Mutants of a minibinder against a Bacillus ImmA/IrrE family metallo-endopeptidase

The target was an ImmA/IrrE family metallo-endopeptidase from Bacillus.

Target sequence: MYYLSKLEEEVQNIYKKINILEPSQVDMEVIADRLDIQIRYMPNKCGIFKFGLSKVIILDSLKNKQQHWQDFCHELGHIMKHVGAQFKTPLLLKEMQENQANSFMYHFSVPTFMLNKIQLPPLKRDAVQLLTDLFNVTHPFAEKRLDIYLRKLLSLRTQSSFMKTTTAASLVQMENV

Starting binder sequence: MLTPEQIMDLHIALQHDLFTLAAKLRKEGNPAVLTVEQMIEDLAELFKEAMGTDEEPEFTFDIKLDN

Computed backbone of the complex, before any changes:
């Protein structure tokens, strides 16, 4: 009984469009190619260049593969949210756009619709390790993503319990008429 | 003769350096940031001339200023 947010639905729709449906199929180069996004590696540089129909993600050549994947997902979040020229953007709007891109990054790198199909180990440290292995992310990153996921599961369980209680109260009222 | 890809890669590198300089000057409160912002716009116009297009180049860079 997990209801996808708008962000989670958007991520699932992107993955469905490019026909990547399981963790073993998740590959940055394949995803970029199917999204018509070029990757350029430049030392100490990370960002986006858009020009006409061309979309380029610049990744720091000095980082490792997990960091490249995480940075790619962050920059993809900016592409999907249609961010304008960075130096002209007011500080508060820029901060909001970075928060949106970070949220997209966690959800795109470890998609909820794939995570929902995984039987997580009971110990958190084992679940975190499983996510690092399946989705090629760093351990701190996987832990953060898992915290986001588990917090939402807890919230939905609490909401479900409240609705059941309200329904029971309504039935008691009907019987007392 | 520079290819379109070479022009694009040079433009990306130059813009990243200008964005980095602008971010440093802004952090210091240095009014020279306004001149650098004009240079960013001028470089974008040069790129459009070099590529023979009216399409506006757009950048978003992750600039790290600490050490």
């Amino acid at each position: 009984m997990y209801y996808l947010s708008k962000l989670e639905e958007e991520v699932q729709n992107i993955y469905k469009k490019i026909n990547i449906l399981e963790p073993s199929q998740v590959d940055m180069e394949v995803i970029a190619d199917r999204l018509d996004i070029q990757i350029r590696y430049m030392p100490n540089k990370c960002g986006i260049f858009k020009f006409g129909l061309s979309k380029v993600i610049i990744l720091d050549s000095l980082k490792n593969k997990q960091q490249h994947w995480q940075d790619f997902c962050h920059e993809l979040g900016h592409i999907m949210k249609h961010v304008g020229a960075q130096f002209k953007t007011p500080l508060l709007l820029k901060e909001m756009q970075e928060n949106q891109a970070n949220s997209f990054m966690y959800h795109f790198s470890v998609p909820t619709f794939m995570l929902n199909k995984i039987q997580l180990p009971p110990l958190k440290r084992d679940a975190v390790q499983l996510l690092t292995d399946l989705f090629n992310v760093t351990h701190p990153f996987a832990e953060k993503r898992l915290d986001i996921y588990l917090r939402k599961l807890l919230s939905l369980r609490t909401q479900s319990s409240f609705m059941k209680t309200t329904t029971a109260a309504s039935l008691v009222q009907m019987e007392n008429v | 003769m520079l290819t379109p890809e070479q022009i694009m890669d040079l433009h990306i590198a130059l813009q990243h350096d200008l964005f980095t300089l602008a971010a440093k000057l802004r952090k210091e409160g240095n009014p020279a940031v306004l001149t650098v912002e004009q240079m960013i716009e001028d470089l974008a116009e040069l790129f459009k001339e070099a590529m023979g297009t009216d399409e506006e180049p757009e950048f978003t860079f992750d600039i790290k200023l600490d050490n």

Binding was never measured; all structures and outcomes described here were computed predictions.

1. Arg26Pro and Phe47Trp were made together in the starting design, the initial running best. Binder Arg26, in helix 1, had grazed target Phe87, while Phe47, in helix 2, had rested against target Phe49 and Phe51. The pair sharply lowered predicted affinity and was not kept. The mutant could not be placed reliably on the target, so its contacts were unknown. Proline may have disrupted helix 1, or tryptophan may have crowded the interface, but the effects could not be separated.

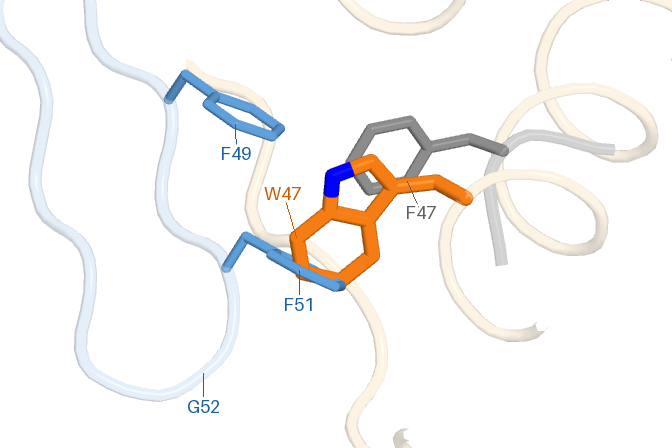
Phe47Trp, overlaid on the earlier design's pose, with the old side chain in gray, the new one in orange and target Phe49, Phe51 and Gly52 in blue. The close-ups each come from a single predicted structure, whose polar contacts are dashed; only those that persist from model to model count as bonds in the text.

2. Arg26Thr alone replaced the binder arginine at the edge of target Phe87. Binding was expected to be on par with the running best's. Thr26 made no lasting contact, and binder Thr60 and Phe61 lost their interactions with target His78 and Gln86, respectively. The arginine appeared dispensable, so its removal probably did not explain mutant 1.

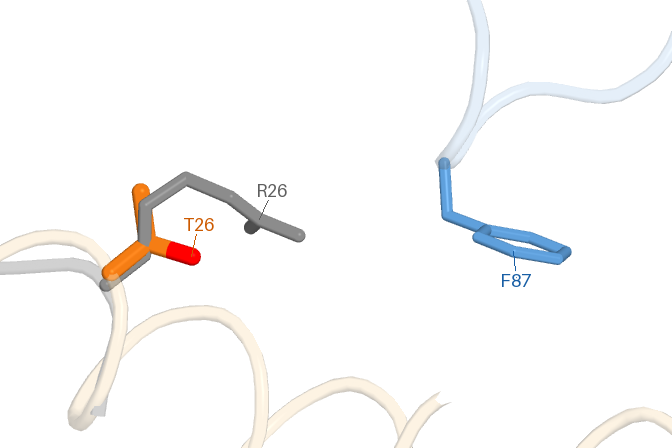
Arg26Thr, shown with target Phe87.

3. Glu58Ile and Lys64Gln altered the binder's strand and the following loop. Glu58 had engaged target Lys50 through a backbone hydrogen bond, packing and a salt bridge, while Lys64 had sat near the like charge of target Lys63. Affinity was estimated to be close to that of the running best. The isoleucine kept the backbone bond and leaned on target Gly84, and the glutamine had no stable partner. Relief of repulsion may have offset the lost salt bridge, or neither mattered much.

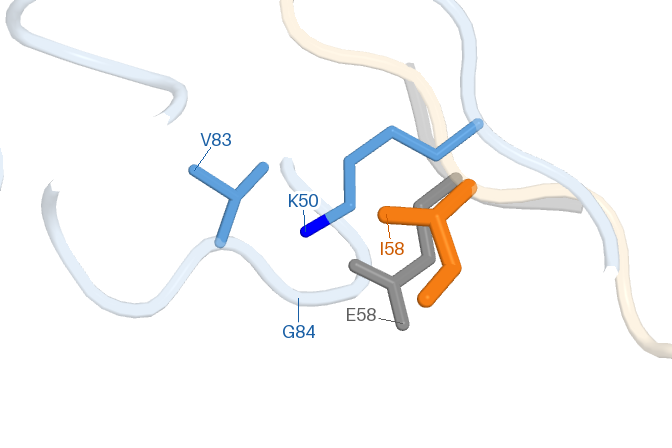
Glu58Ile, shown with target Lys50, Val83 and Gly84.

4. Phe59Met changed a binder strand residue that had lain against target Phe49. The mutant was predicted to outperform the running best and took its place. Met59 still met target Phe49, which now also touched binder His11 in helix 1. A flexible side chain may have let helix and strand settle around that ring, although the contacts did not establish this.

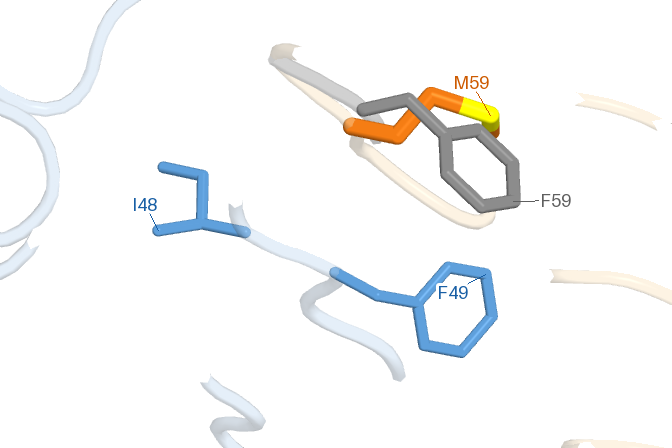
Phe59Met, shown with target Ile48 and Phe49.

5. Met59His replaced the newly adopted methionine beside target Phe49. The mutation left predicted affinity essentially unchanged, and Met59 was retained. His59 preserved the contact, and binder His16 gained a hydrogen bond to the backbone of target Cys46. The position seemed able to accept a compact polar ring as well as a flexible nonpolar chain.

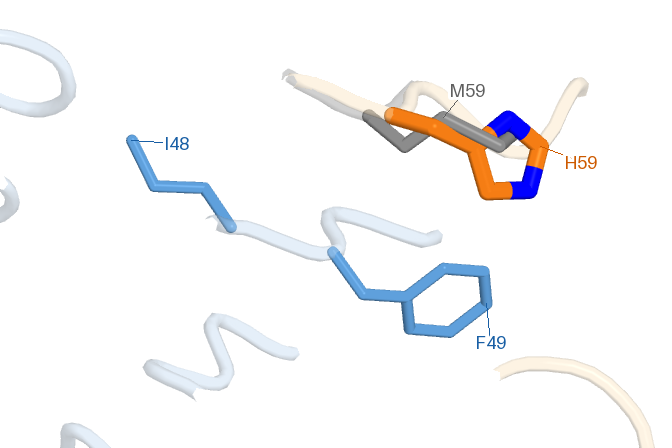
Met59His, shown with target Ile48 and Phe49.

6. Phe19Tyr added a hydroxyl to a ring in binder helix 1 that had contacted target Phe87. The mutant was expected to bind about as well as the running best. Tyr19 reached target Gln86 as well as Phe87, while binder Glu58 lost its packing against target Lys50. Retention of the aromatic ring probably preserved the interaction that mattered.

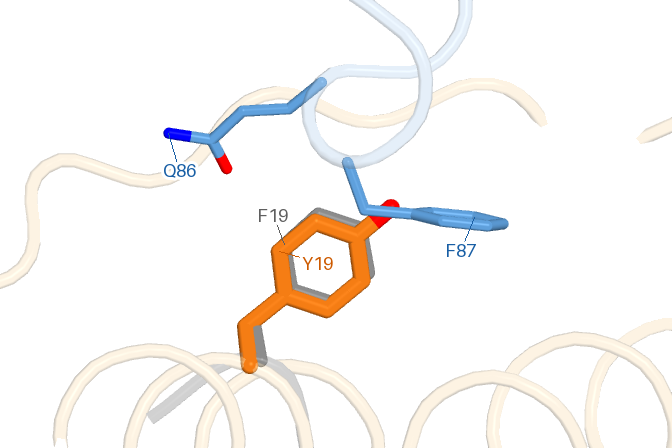
Phe19Tyr, shown with target Gln86 and Phe87.

7. Asp9Ala removed a carboxylate in binder helix 1 that had formed a salt bridge with target Arg40. Estimated affinity was lower than that of the running best. Ala9 only brushed the arginine, binder Met8 lost contact with target Val56, and binder Glu58 lost its packing and salt bridge with target Lys50. The charge pair probably helped hold helix 1 in position, which a methyl group could not do.

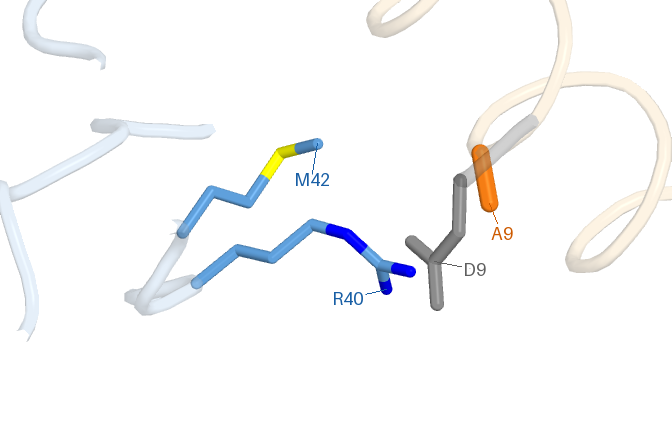
Asp9Ala, shown with target Arg40 and Met42.

8. Leu43Ala shortened a residue in binder helix 2 that had made no consistent contact with the target. In the prediction, the mutant performed like the running best. Ala43 also stayed clear of the target, and a salt bridge between binder Asp17 and target Lys45 disappeared. Neither the leucine's bulk nor that bridge appeared essential.

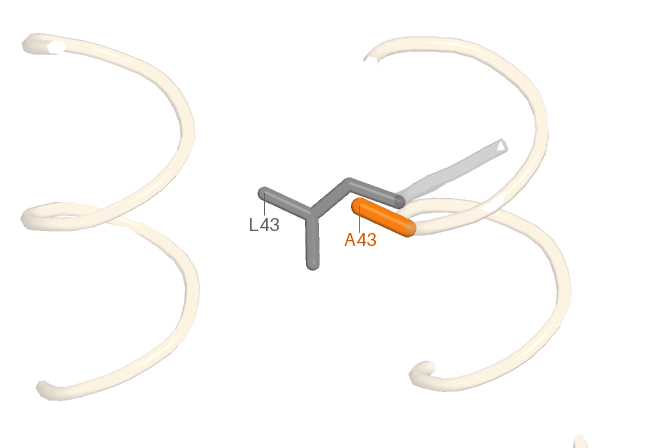
Leu43Ala, with no target residue near enough to be drawn.

9. His16Phe was combined with the reversion Met59Phe. Binder His16, in helix 1, had lain along target Lys45, and Met59 against target Phe49. Together the mutations left modelled affinity about the same. Each phenylalanine kept its predecessor's partner, but binder His11 left target Phe49, and binder Glu58 lost its side-chain interactions with target Lys50. Given mutant 4, Phe16 may have compensated for the reversion, though it was never examined alone.

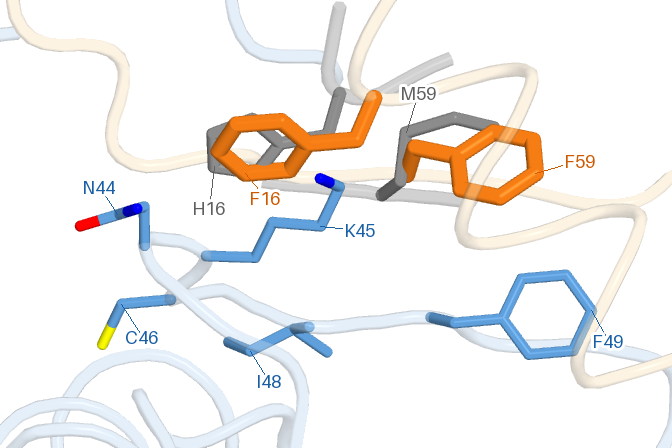
Met59Phe and His16Phe, shown with target Lys45, Cys46, Ile48 and Phe49.

10. Met51Val and Glu58Asp shortened two binder side chains. Met51, in helix 2, had touched target Phe51, and Glu58 had paired with target Lys50 through backbone and side chain. Binding was expected to match the running best's. Val51 and nearby binder Thr53 both lost target Phe51. Asp58 kept the Lys50 interactions, lay against target Gly84 and hydrogen-bonded to the backbone of target Gly84 and Ala85. Gains at the strand may have balanced the lost packing.

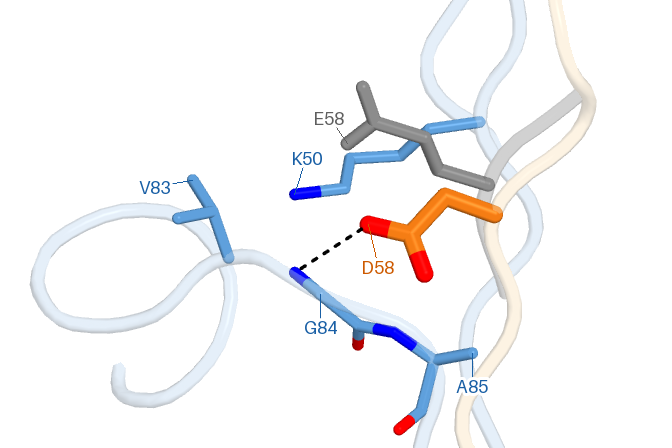
Glu58Asp, shown with target Lys50, Val83, Gly84 and Ala85.

11. Met8Phe and Ala13Asp were both in binder helix 1, where Met8 had nestled against target Phe49 and Val56, and Ala13 had just reached target Lys45. Affinity was estimated to be near that of the running best. Phe8 kept the methionine's partners and added target Arg40, while Asp13 formed a salt bridge with target Lys45 as binder Asp17 lost its own. Binder Met51 and Thr60 lost their packing with target Phe51 and Ile48, respectively. The gains and losses apparently cancelled.

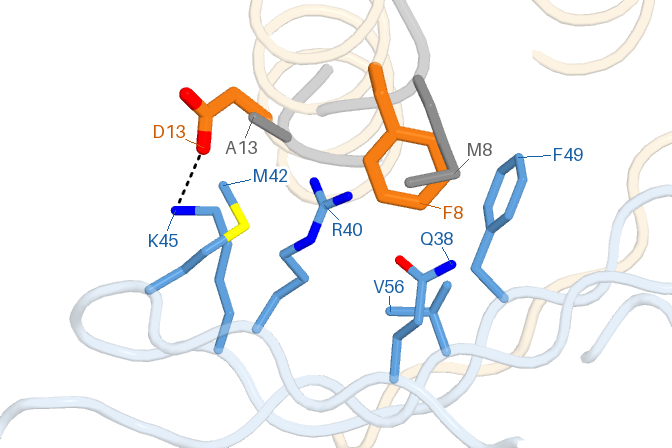
Met8Phe and Ala13Asp, shown with target Arg40, Lys45, Phe49 and Val56.

12. Asp9Lys reversed the charge of the binder residue that had paired with target Arg40. The mutant was predicted to underperform the running best. Lys9 merely skimmed target Met42, and the salt bridge was gone. Binder Met8, Asp17 and Glu58 also lost interactions with target Val56, Lys45 and Lys50, respectively. Since alanine had been unfavorable too, loss of the carboxylate was the simplest explanation, with or without added repulsion.

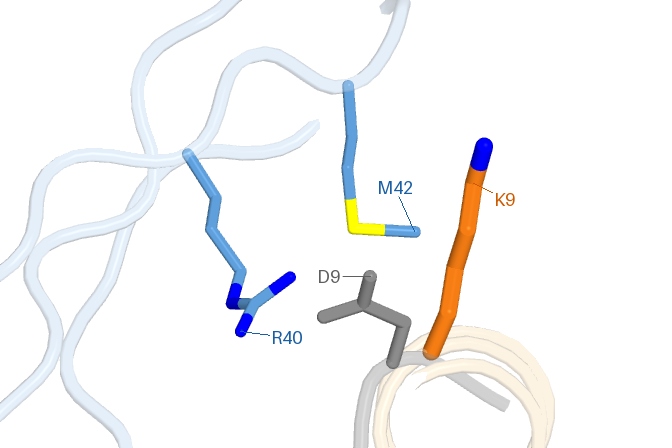
Asp9Lys, shown with target Arg40 and Met42.

13. Phe61Ser removed the ring from a binder strand residue whose backbone had hydrogen-bonded to target Gln86. The mutation had little effect on computed affinity. Ser61 lacked that bond and lightly touched target Cys46 and Gly47. Binder Glu58 and Thr60 lost side-chain contacts with target Lys50 and Ile48, while binder His16 gained a hydrogen bond to the backbone of target Cys46. The ring seemed unnecessary, perhaps because the strand's backbone pairing survived.

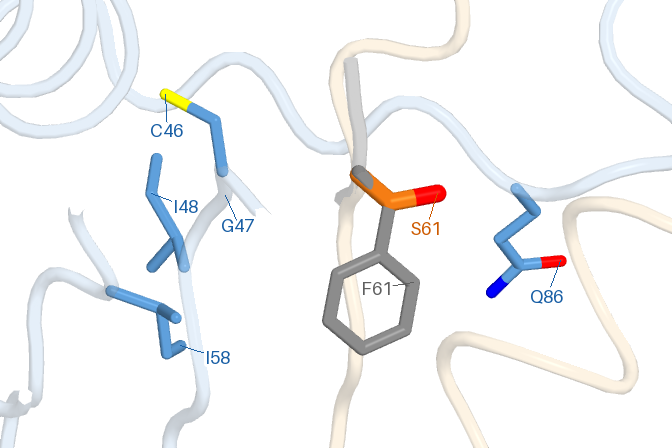
Phe61Ser, shown with target Cys46, Gly47, Ile48 and Gln86.

14. Met8Phe was made alone, at the binder methionine that had contacted target Phe49 and Val56. Binding was expected to be weaker than the running best's. Phe8 again touched target Arg40, Phe49 and Val56, and binder Asp17 lost its bridge to target Lys45. That loss had been tolerated in mutant 8, so the contacts did not readily explain the result. The rigid ring may have fitted less well, a cost that Ala13Asp seemed to offset in mutant 11.

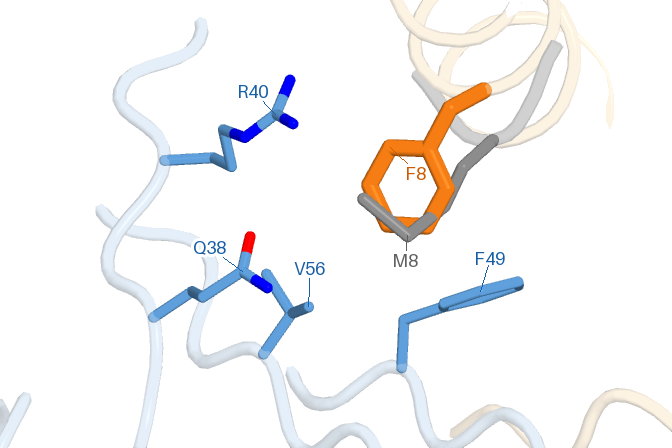
Met8Phe, shown with target Gln38, Arg40, Phe49 and Val56.

15. Thr60His changed a binder strand residue that had shared a backbone hydrogen bond with target Ile48 and lain against Ile48 and Gln86. Affinity was estimated to be higher than that of the running best, and His60 was carried forward with Met59. The histidine kept those contacts, pressed against target His78 and hydrogen-bonded to target His78 and Glu98. Binder Glu5 gained packing with target Arg40, while binder Glu58 lost its side-chain hold on target Lys50. The imidazole, able to donate and accept hydrogen bonds, probably helped by engaging polar groups beyond the reach of threonine's hydroxyl.

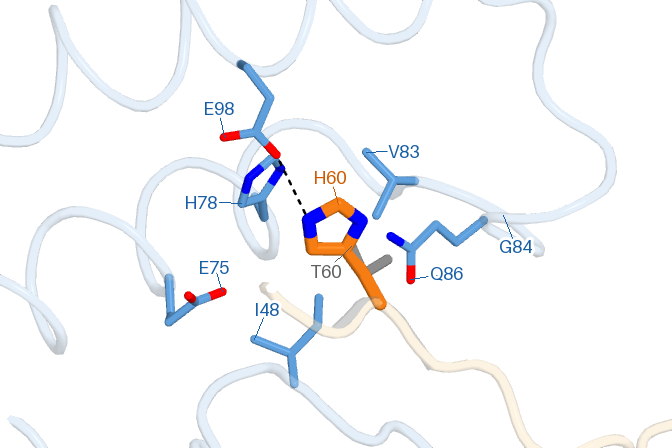
Thr60His, shown with target Ile48, His78, Gln86 and Glu98.

16. Phe61Tyr added a hydroxyl to the binder residue whose backbone had bonded to target Gln86. As modelled, the mutant performed like the running best, and Phe61 was retained. Tyr61 kept the bond, binder Glu58 regained its salt bridge with target Lys50, and binder Glu5 lost its packing with target Arg40. As with serine, the side chain's identity appeared to matter little.

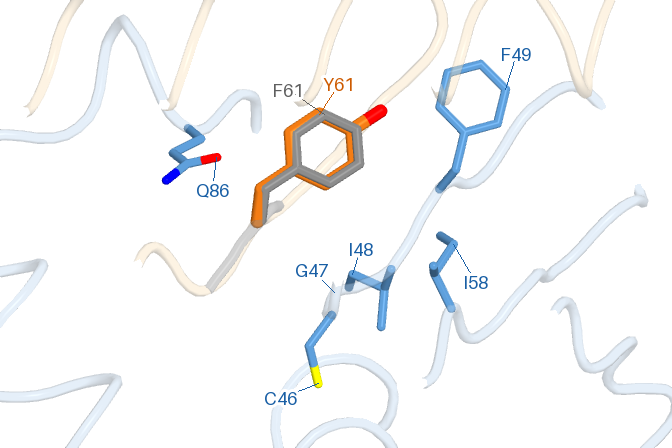
Phe61Tyr, shown with target Cys46, Gly47, Phe49 and Gln86.

17. Phe47Tyr and Thr53Ser altered binder helix 2 and the loop after it. Phe47 had contacted target Phe49 and Phe51, and Thr53 had touched target Phe51. The pair raised predicted affinity, and both mutations joined the running best. Tyr47 and Ser53 kept the same partners, and binder Pro57 now reached target Phe51 as well. The loop may have fitted more closely around that ring, but neither mutation could be credited individually.

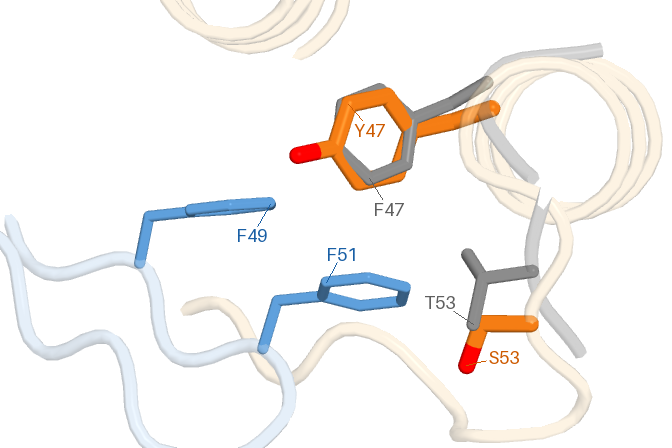
Phe47Tyr and Thr53Ser, shown with target Phe49 and Phe51.

18. Asp17Leu and Phe19Asp were made in binder helix 1. Asp17 had formed a salt bridge with target Lys45, and Phe19 had rested on target Gln86 and Phe87. Binding was expected to be far weaker than the running best's. Leu17 had no lasting partner and Asp19 scarcely reached target Gln86. Binder Asp62 lost its packing with target Cys46, while binder Met8 gained contact with target Arg40. Because the Asp17 bridge had been expendable before, placing a charge beside the nonpolar target Phe87 was the likelier cause, although neither mutation was isolated.

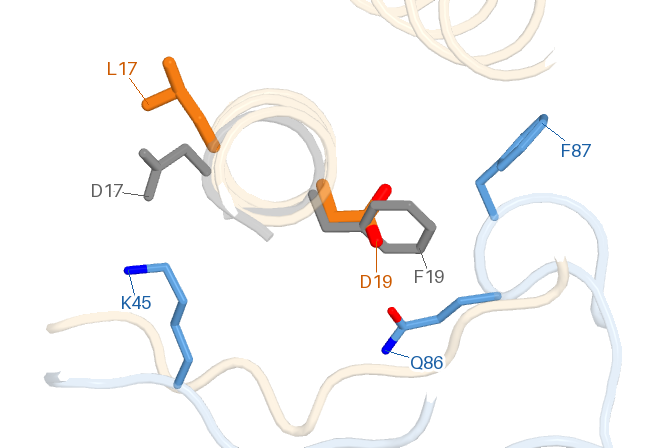
Phe19Asp and Asp17Leu, shown with target Lys45, Gln86 and Phe87.

The best design overall was mutant 17, which carried Phe47Tyr, Thr53Ser, Phe59Met and Thr60His. It was predicted to bind far better than the starting design, and its interface was modelled with confidence.

Final binder sequence: MLTPEQIMDLHIALQHDLFTLAAKLRKEGNPAVLTVEQMIEDLAELYKEAMGSDEEPEMHFDIKLDN

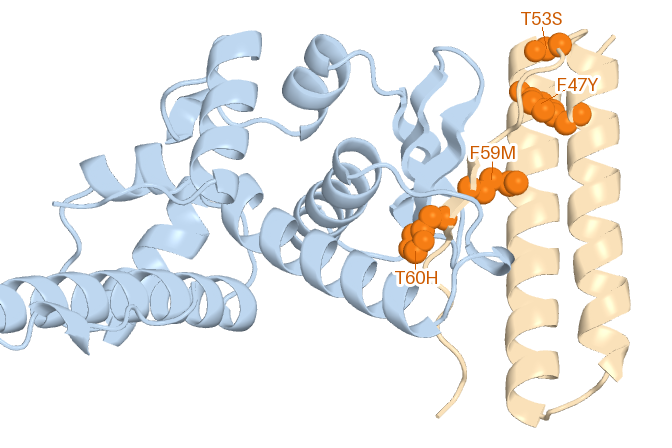
The final complex, with the target in pale blue, the binder in pale orange and side chains that differed from the start as orange spheres.

Overall, the predictions favored a binder whose strand and adjoining loop paired, through the backbone at positions 58, 60 and 62, with target Lys50, Ile48 and Cys46. Histidine at binder position 60 added hydrogen bonds to target His78 and Glu98, whereas positions 58 and 61 tolerated varied side chains. Around target Phe49 and Phe51, the predictions favored largely nonpolar packing from binder Met8 and the unvaried Ile12 and Pro57, with methionine or histidine at 59 and Tyr47 together with Ser53. They also favored an acidic residue at binder position 9, facing target Arg40, and apparently an aromatic ring at 19, against target Phe87. The changes to avoid, on these predictions, were neutralizing or reversing the charge of Asp9, Met8Phe alone, and the pairs Arg26Pro with Phe47Trp and Asp17Leu with Phe19Asp.